Mutations at a nanobody interface with plastocyanin

A surface that places acidic side chains beside exposed hydrocarbon poses a twofold problem: a binder must cover the nonpolar groups while replacing the water that it strips from carboxylates. Such a site, on the copper protein plastocyanin from Actinomycetes, was the target of this nanobody. All structures and outcomes below were computed by structure prediction, and no binding was measured.

Target sequence: MSTLRLSVSLTLAAALLTGCGGGDDAGTDPAGGSDSDVVITIVDFDYDIAGPVEPGSEVTVVNQDEVGHTVTSDEEGLFDVTVAPGQEVSFTAPDEAGEYPFFCIPHPDMVATLVVE

Starting nanobody: EVQLLESGGGLVQPGGSLRLSCAASGRTENMRLIGWFRQAPGKGREFVATIRVSSGKTYYGDSVKGRFTISRDNSKNTAYLQMNSLRAEDTAVYYCAAIMSRLSSDGERYREVYWGQGTQVTVSS

Here is the predicted structure of the unmutated complex.
Amino acid sequence: MSTLRLSVSLTLAAALLTGCGGGDDAGTDPAGGSDSDVVITIVDFDYDIAGPVEPGSEVTVVNQDEVGHTVTSDEEGLFDVTVAPGQEVSFTAPDEAGEYPFFCIPHPDMVATLVVE
Amino acid sequence: EVQLLESGGGLVQPGGSLRLSCAASGRTENMRLIGWFRQAPGKGREFVATIRVSSGKTYYGDSVKGRFTISRDNSKNTAYLQMNSLRAEDTAVYYCAAIMSRLSSDGERYREVYWGQGTQVTVSS
């Protein structure tokens, strides 16, 4: 029976720097976007979200459709960007951790959620 | 439930103007946006304009930007679409839409759209 070493609650010991993610990518690995901060890809009238973002970070949106779309938060004042066909734009994520539903103004049934943690 | 009453459509010559109204009634406390979509014969429904209830921020479809203006009167819970410089391609049935924010029993927010019955706008010489 191994001993429990729960003695330290320091967030620094959040040991997160020691491999918190059991992944060797340090938890900040952008999945395919090499240098990319692409978080939201719009394709076929749908949002594909790469993963959670940090508070206040830059969120990059790429529109691969041939029509314009928006990324508009349900809560007013958090984020609201228009992305022309084939274009890329960025916005600043909310400063507070949480889940932030959003949708497309011209296509109100296009919905997703941005996770900030 | 929300009811939407549209008015102001009609026949107009190219270059003319029309003003549409949409009065919302019923359970409107969760209404976030109100605006118009349009559908011409043989085509899908196209976004025209919408306005945020809380701030008055406006959004326009590319085909109408610069010619149409959406506004709202909070005291009457009514939105207006001023349509200037009308063209033949603006001919369509214009539908008022109220976009609601709902909260599911699981605590997740989602969108629900209520539609009016439509008003015909015809631009013809």

Numbering is sequential along each chain and follows no antibody scheme. Mutated residues belong to the binder, and their contact partners to the target.

Step 1 introduced Lys57→Arg/Tyr59→Trp in CDR2. Lys57 had formed a salt bridge with Asp80, while Tyr59 hydrogen-bonded to Asp80 and lay against Ile105. Predicted affinity decreased, and the starting design was kept. The variant could not be placed reliably, but tryptophan lacks the phenolic hydroxyl and may have suited Asp80 less well.

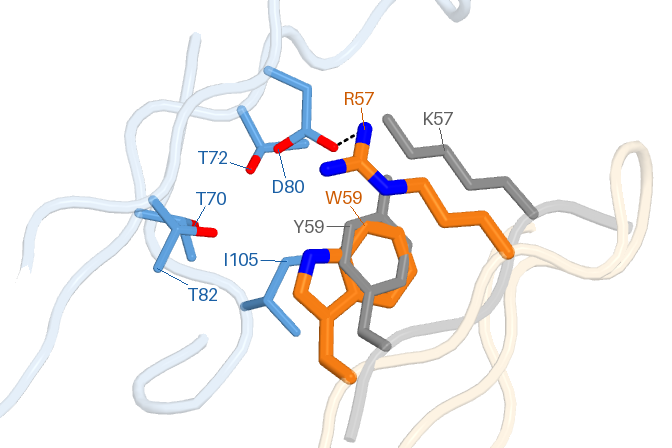
Lys57→Arg/Tyr59→Trp near target Asp80 and Ile105, with old side chains gray, new ones orange and target residues blue. The close-ups each come from a single predicted structure, whose polar contacts are dashed; the text follows the consensus of the predictions, so the two can differ.

Step 2 combined Leu33→Lys/Arg111→Ala. Leu33 in CDR1 had touched Phe103; Arg111 in CDR3 had paired with Asp74 and rested on Phe103 and Val111. The pair was computed to be strongly unfavorable. No dependable binding geometry emerged, perhaps because a charge arrived beside Phe103, because the arginine's contacts disappeared, or both.

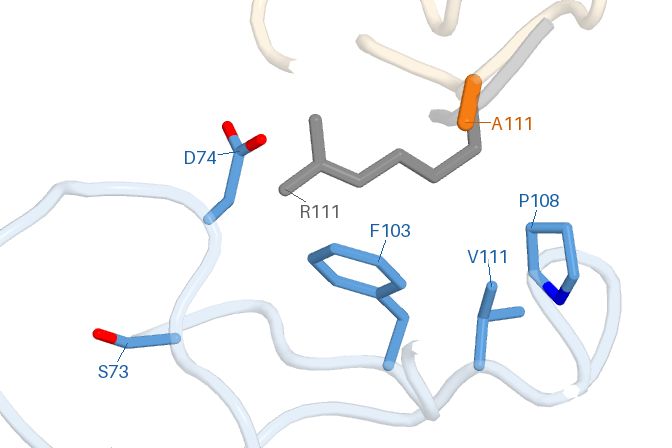
Arg111→Ala, overlaid on the earlier pose, near target Asp74, Phe103 and Val111.

In step 3, Arg52→Lys/Lys57→Asp altered CDR2, where Arg52 had bonded to the Ser73 backbone and touched Glu76, and Lys57 had paired with Asp80. Predicted affinity increased, making this the running best. In a shifted pose, Lys52 took over the Asp80 salt bridge and Asp57 had no lasting partner. Binder Ser55 lost its bond to Glu76, but binder Arg32 reached that residue and the Ser73 and Asp74 backbone, which may explain the gain.

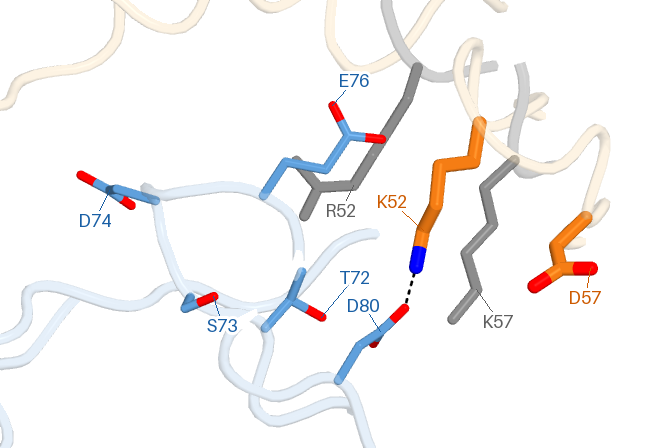
Arg52→Lys/Lys57→Asp near target Ser73, Glu76 and Asp80.

Step 4, Arg32→Tyr/Arg109→Tyr, replaced arginines in CDR1 and CDR3 that formed salt bridges with Glu76 and Glu75, respectively; Arg32 also held its backbone bonds. Predicted affinity increased greatly, and both mutations were carried forward. The binder moved, with Tyr32 bonding to the Ser73 backbone and lying against Asp74, Glu76 and Phe103, while Tyr109 touched Glu75. Broad aromatic contact may have served this acidic loop better than ion pairs, which compete with water.

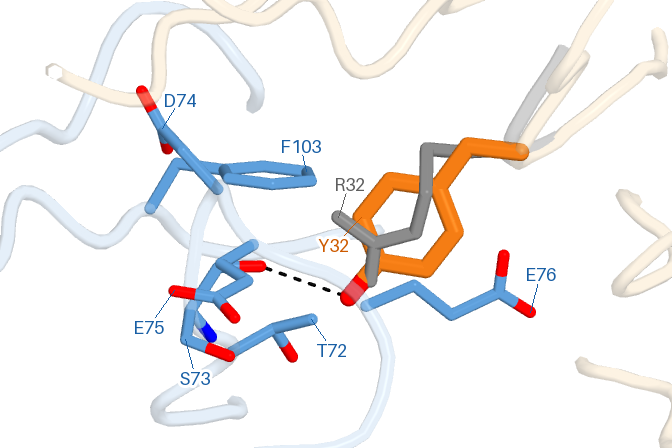
Arg32→Tyr near target Ser73, Asp74, Glu76 and Phe103.

Step 5 tested Tyr32→Ile/Ser101→Ile. Tyr32 had spanned the acidic loop and Phe103, and Ser101 in CDR3 had bonded to the Asp74 backbone. The variant was far inferior by the score. The pose changed, with Ile101 against Asp74, Ile32 only grazing it, and binder Tyr109 parted from Glu75. Neither new side chain could hydrogen-bond, a likely cost beside this polar loop.

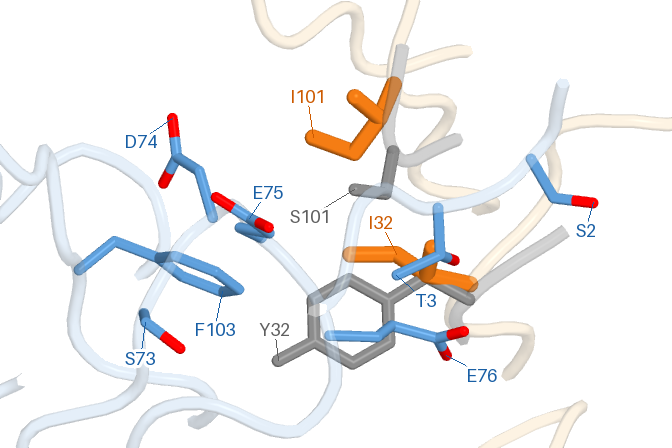
Tyr32→Ile/Ser101→Ile near target Ser73, Asp74 and Phe103.

Step 6, Tyr32→His/Arg111→Gly, changed two residues that both contacted Asp74 and Phe103, with Arg111 also bonding to the Pro108 backbone. Predicted affinity decreased sharply. The modelled complex was too uncertain to interpret, although the smaller residues plausibly left Phe103 less well covered.

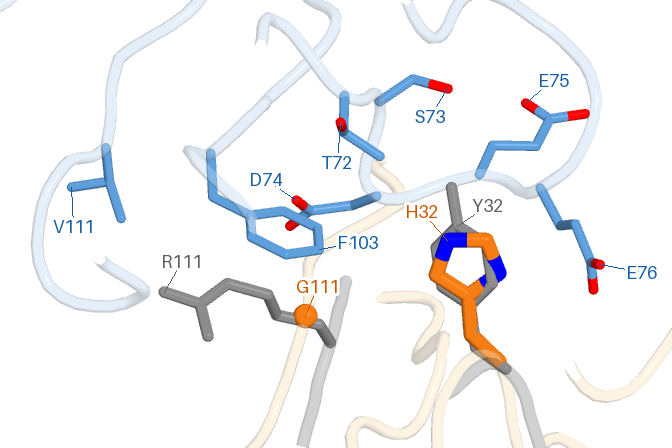
Tyr32→His/Arg111→Gly, overlaid on the earlier pose, near target Asp74 and Phe103.

In step 7, Tyr32→Arg/Ser54→Gly replaced the ring beside Phe103 and a CDR2 serine bonded to Glu76. The computed effect was strongly unfavorable. Arg32 bonded to the loop backbone again but missed Phe103, Gly54 made no persistent contact, and binder Phe47 left Ile105. This suggested a preference for tyrosine at 32, though losing the serine may also have mattered.

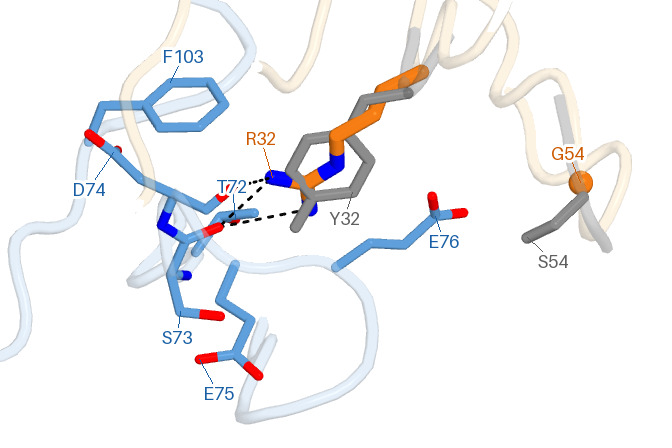
Tyr32→Arg/Ser54→Gly near target Ser73, Asp74 and Glu76.

Step 8 made Ile99→Leu/Arg111→Val in CDR3, where both residues had touched Phe103 and the arginine had engaged Asp74 and Pro108. By the score, it was far inferior to the running best. The binder repositioned, leaving Leu99 against Pro106 and Val111 scarcely reaching target His107. Valine was probably too short and nonpolar to stand in for arginine.

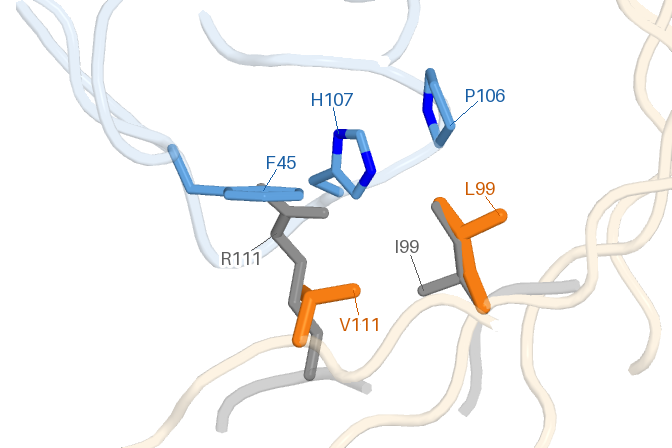
Ile99→Leu/Arg111→Val near target Pro106 and His107, with the earlier binder overlaid on the new pose.

Step 9 brought Met31→Leu/Lys52→Ser. Met31 in CDR1 had only brushed Glu76, whereas Lys52 paired with Asp80. Predicted affinity was essentially unchanged, and the running best stayed. Both new residues skimmed Glu76, and binder Tyr32 exchanged Ser73, Asp74 and Phe103 for Thr72. New contacts from binder Thr50 to Ile105 and binder Ser101 to the Glu76 backbone may have offset the losses.

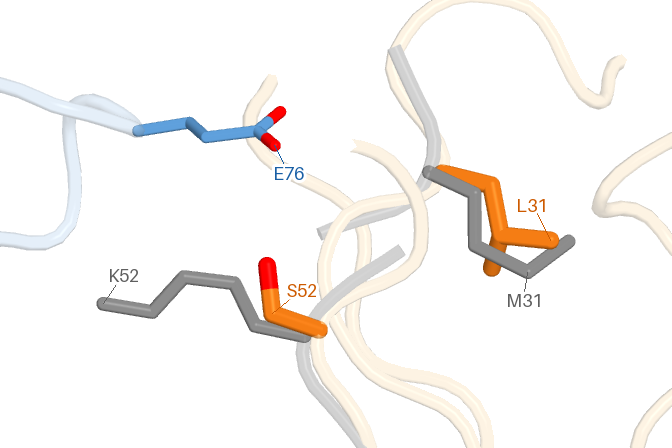
Met31→Leu/Lys52→Ser near target Glu76, with the earlier binder overlaid on the new pose.

Step 10 was Tyr59→Glu/Tyr110→Trp. Tyr59 had linked Asp80 and Ile105, while Tyr110 in CDR3 hardly met Asp74. A large decrease in predicted affinity followed. Trp110 remained peripheral, and Glu59 bonded to Thr82 instead of the tyrosine's partners. Repulsion from Asp80 and loss of the ring were plausible causes.

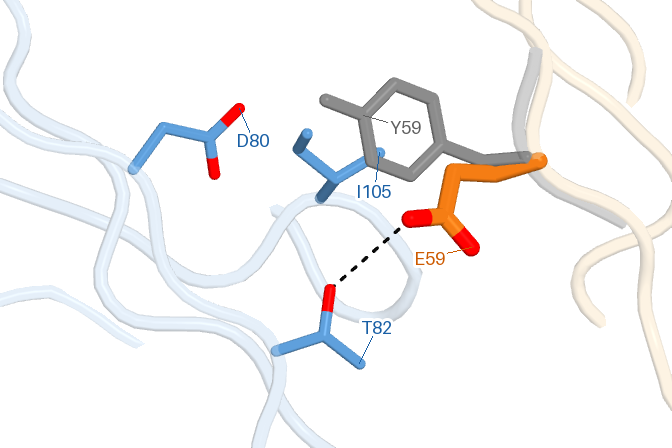
Tyr59→Glu near target Asp80, Thr82 and Ile105.

In step 11, Tyr32→Glu/Ser54→Ile replaced hydrogen-bond partners of Ser73 and Glu76, respectively. The combination was computed to be unfavorable. Both new side chains merely rested against Glu76. Binder Ser101 gained contact there too, apparently not enough to make up for the lost bonds and a carboxylate beside an acidic loop.

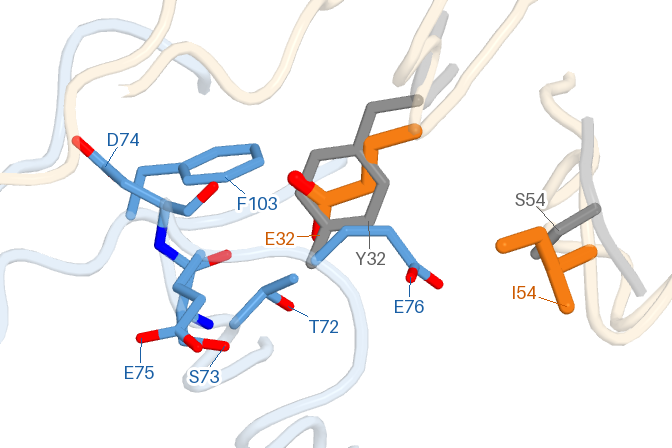
Tyr32→Glu/Ser54→Ile near target Ser73, Glu76 and Phe103.

Step 12 changed the same hydrogen-bonding pair through Tyr32→Leu/Ser54→Asn. Predicted affinity decreased. Asn54 preserved the Glu76 bond and Leu32 touched Glu76 and Phe103, but the pose moved and binder Phe47 lost Ile105. Leucine missed Ser73 and Asp74, suggesting that nonpolar contact alone could not replace tyrosine.

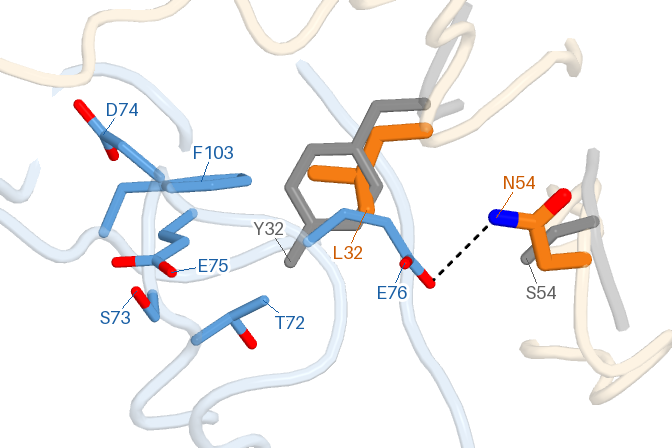
Tyr32→Leu/Ser54→Asn near target Ser73, Glu76 and Phe103.

Step 13 introduced Thr50→Val/Arg111→Phe. Thr50 in CDR2 had lightly touched Ile105, and Arg111 had bonded to Asp74 and Pro108 while covering Phe103. The variant was inferior by the score. Val50 remained marginal, and Phe111 lay against target Asp74, Phe103, Pro108 and Val111. The ring thus fitted, but probably could not compensate for the missing polar bonds.

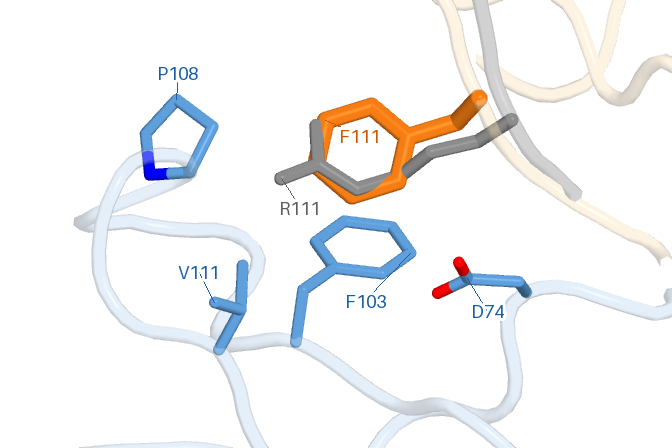
Arg111→Phe near target Asp74, Phe103, Pro108 and Val111.

Step 14, Met100→Phe/Arg111→His, replaced a CDR3 methionine with no stable partner and the same arginine spanning Asp74, Phe103 and Pro108. It was superior by the score and became the running best. His111 hydrogen-bonded to Asp74 and the Pro108 backbone while touching Phe103, and binder Tyr109 gained Asp74. A polar ring may have met both needs of this patch. Phe100 found no regular partner, although an indirect contribution remained possible.

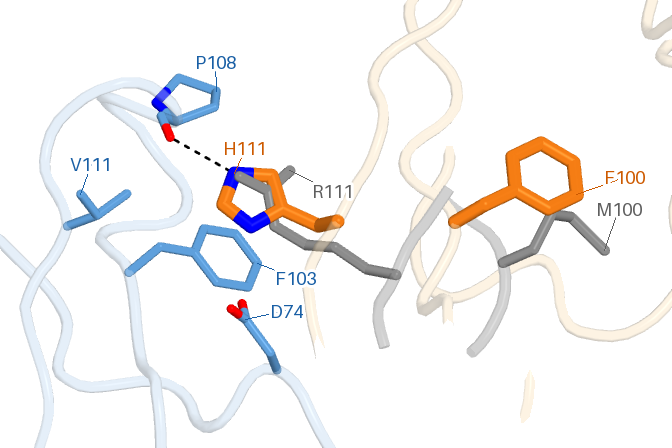
Met100→Phe/Arg111→His with target Asp74, Phe103 and Pro108.

Step 15 tested Tyr59→Asn/Tyr109→Arg. Tyr59 had bonded to Asp80 and touched Thr70 and Ile105, while Tyr109 lay along Asp74 and Glu75. Predicted affinity decreased. Arg109 retained both partners, whereas Asn59 only grazed Thr82 and Ile105, making position 59 the likelier cause.

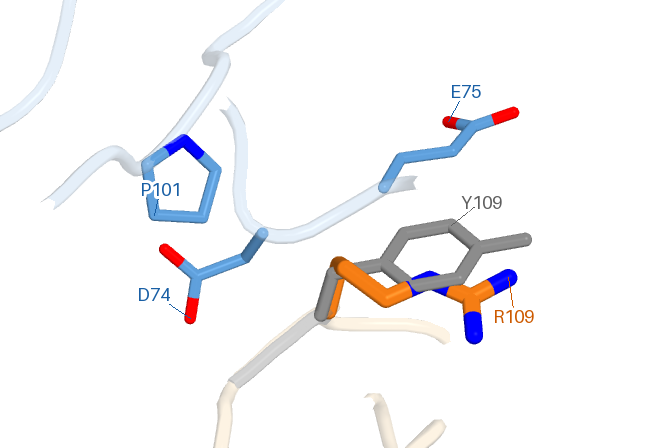
Tyr109→Arg near target Asp74, Glu75 and Pro101.

The best design overall came from step 14 and carried Arg32→Tyr/Arg52→Lys/Lys57→Asp/Met100→Phe/Arg109→Tyr/Arg111→His. Its interface was confidently modelled, and its predicted affinity was far above that of the start.

Final nanobody: EVQLLESGGGLVQPGGSLRLSCAASGRTENMYLIGWFRQAPGKGREFVATIKVSSGDTYYGDSVKGRFTISRDNSKNTAYLQMNSLRAEDTAVYYCAAIFSRLSSDGEYYHEVYWGQGTQVTVSS

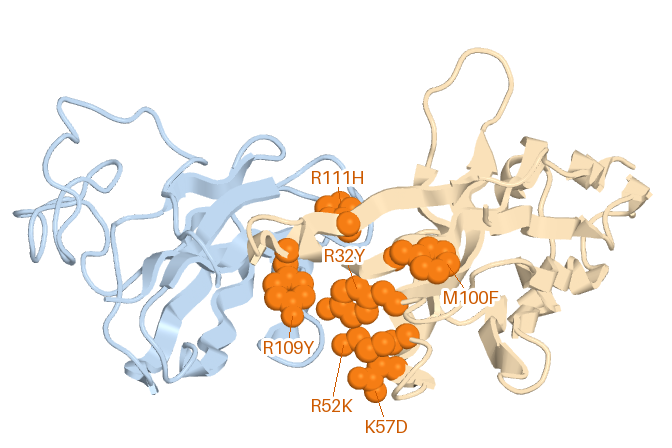
The final complex, with the target pale blue, the binder pale orange and side chains that differ from the start as orange spheres.

Because mutations came in pairs, preferences at single positions remain inferences. The predictions favored rings that also hydrogen-bond: binder Tyr32 and His111 between the target's acidic loop and Phe103, and binder Tyr59 between Asp80 and Ile105. The binder's Ser54, Ser101 and Tyr109 lined the acidic loop, while its nonpolar Leu33, Phe37, Phe47, Ile99 and Val113 covered target Phe103, Ile105, Pro106 and Pro108. Salt bridges, including that of binder Lys52, appeared replaceable. The predictions disfavored small or purely nonpolar residues at binder position 111, and replacing the tyrosines at 32 or 59, whether with charged, smaller or bulkier side chains.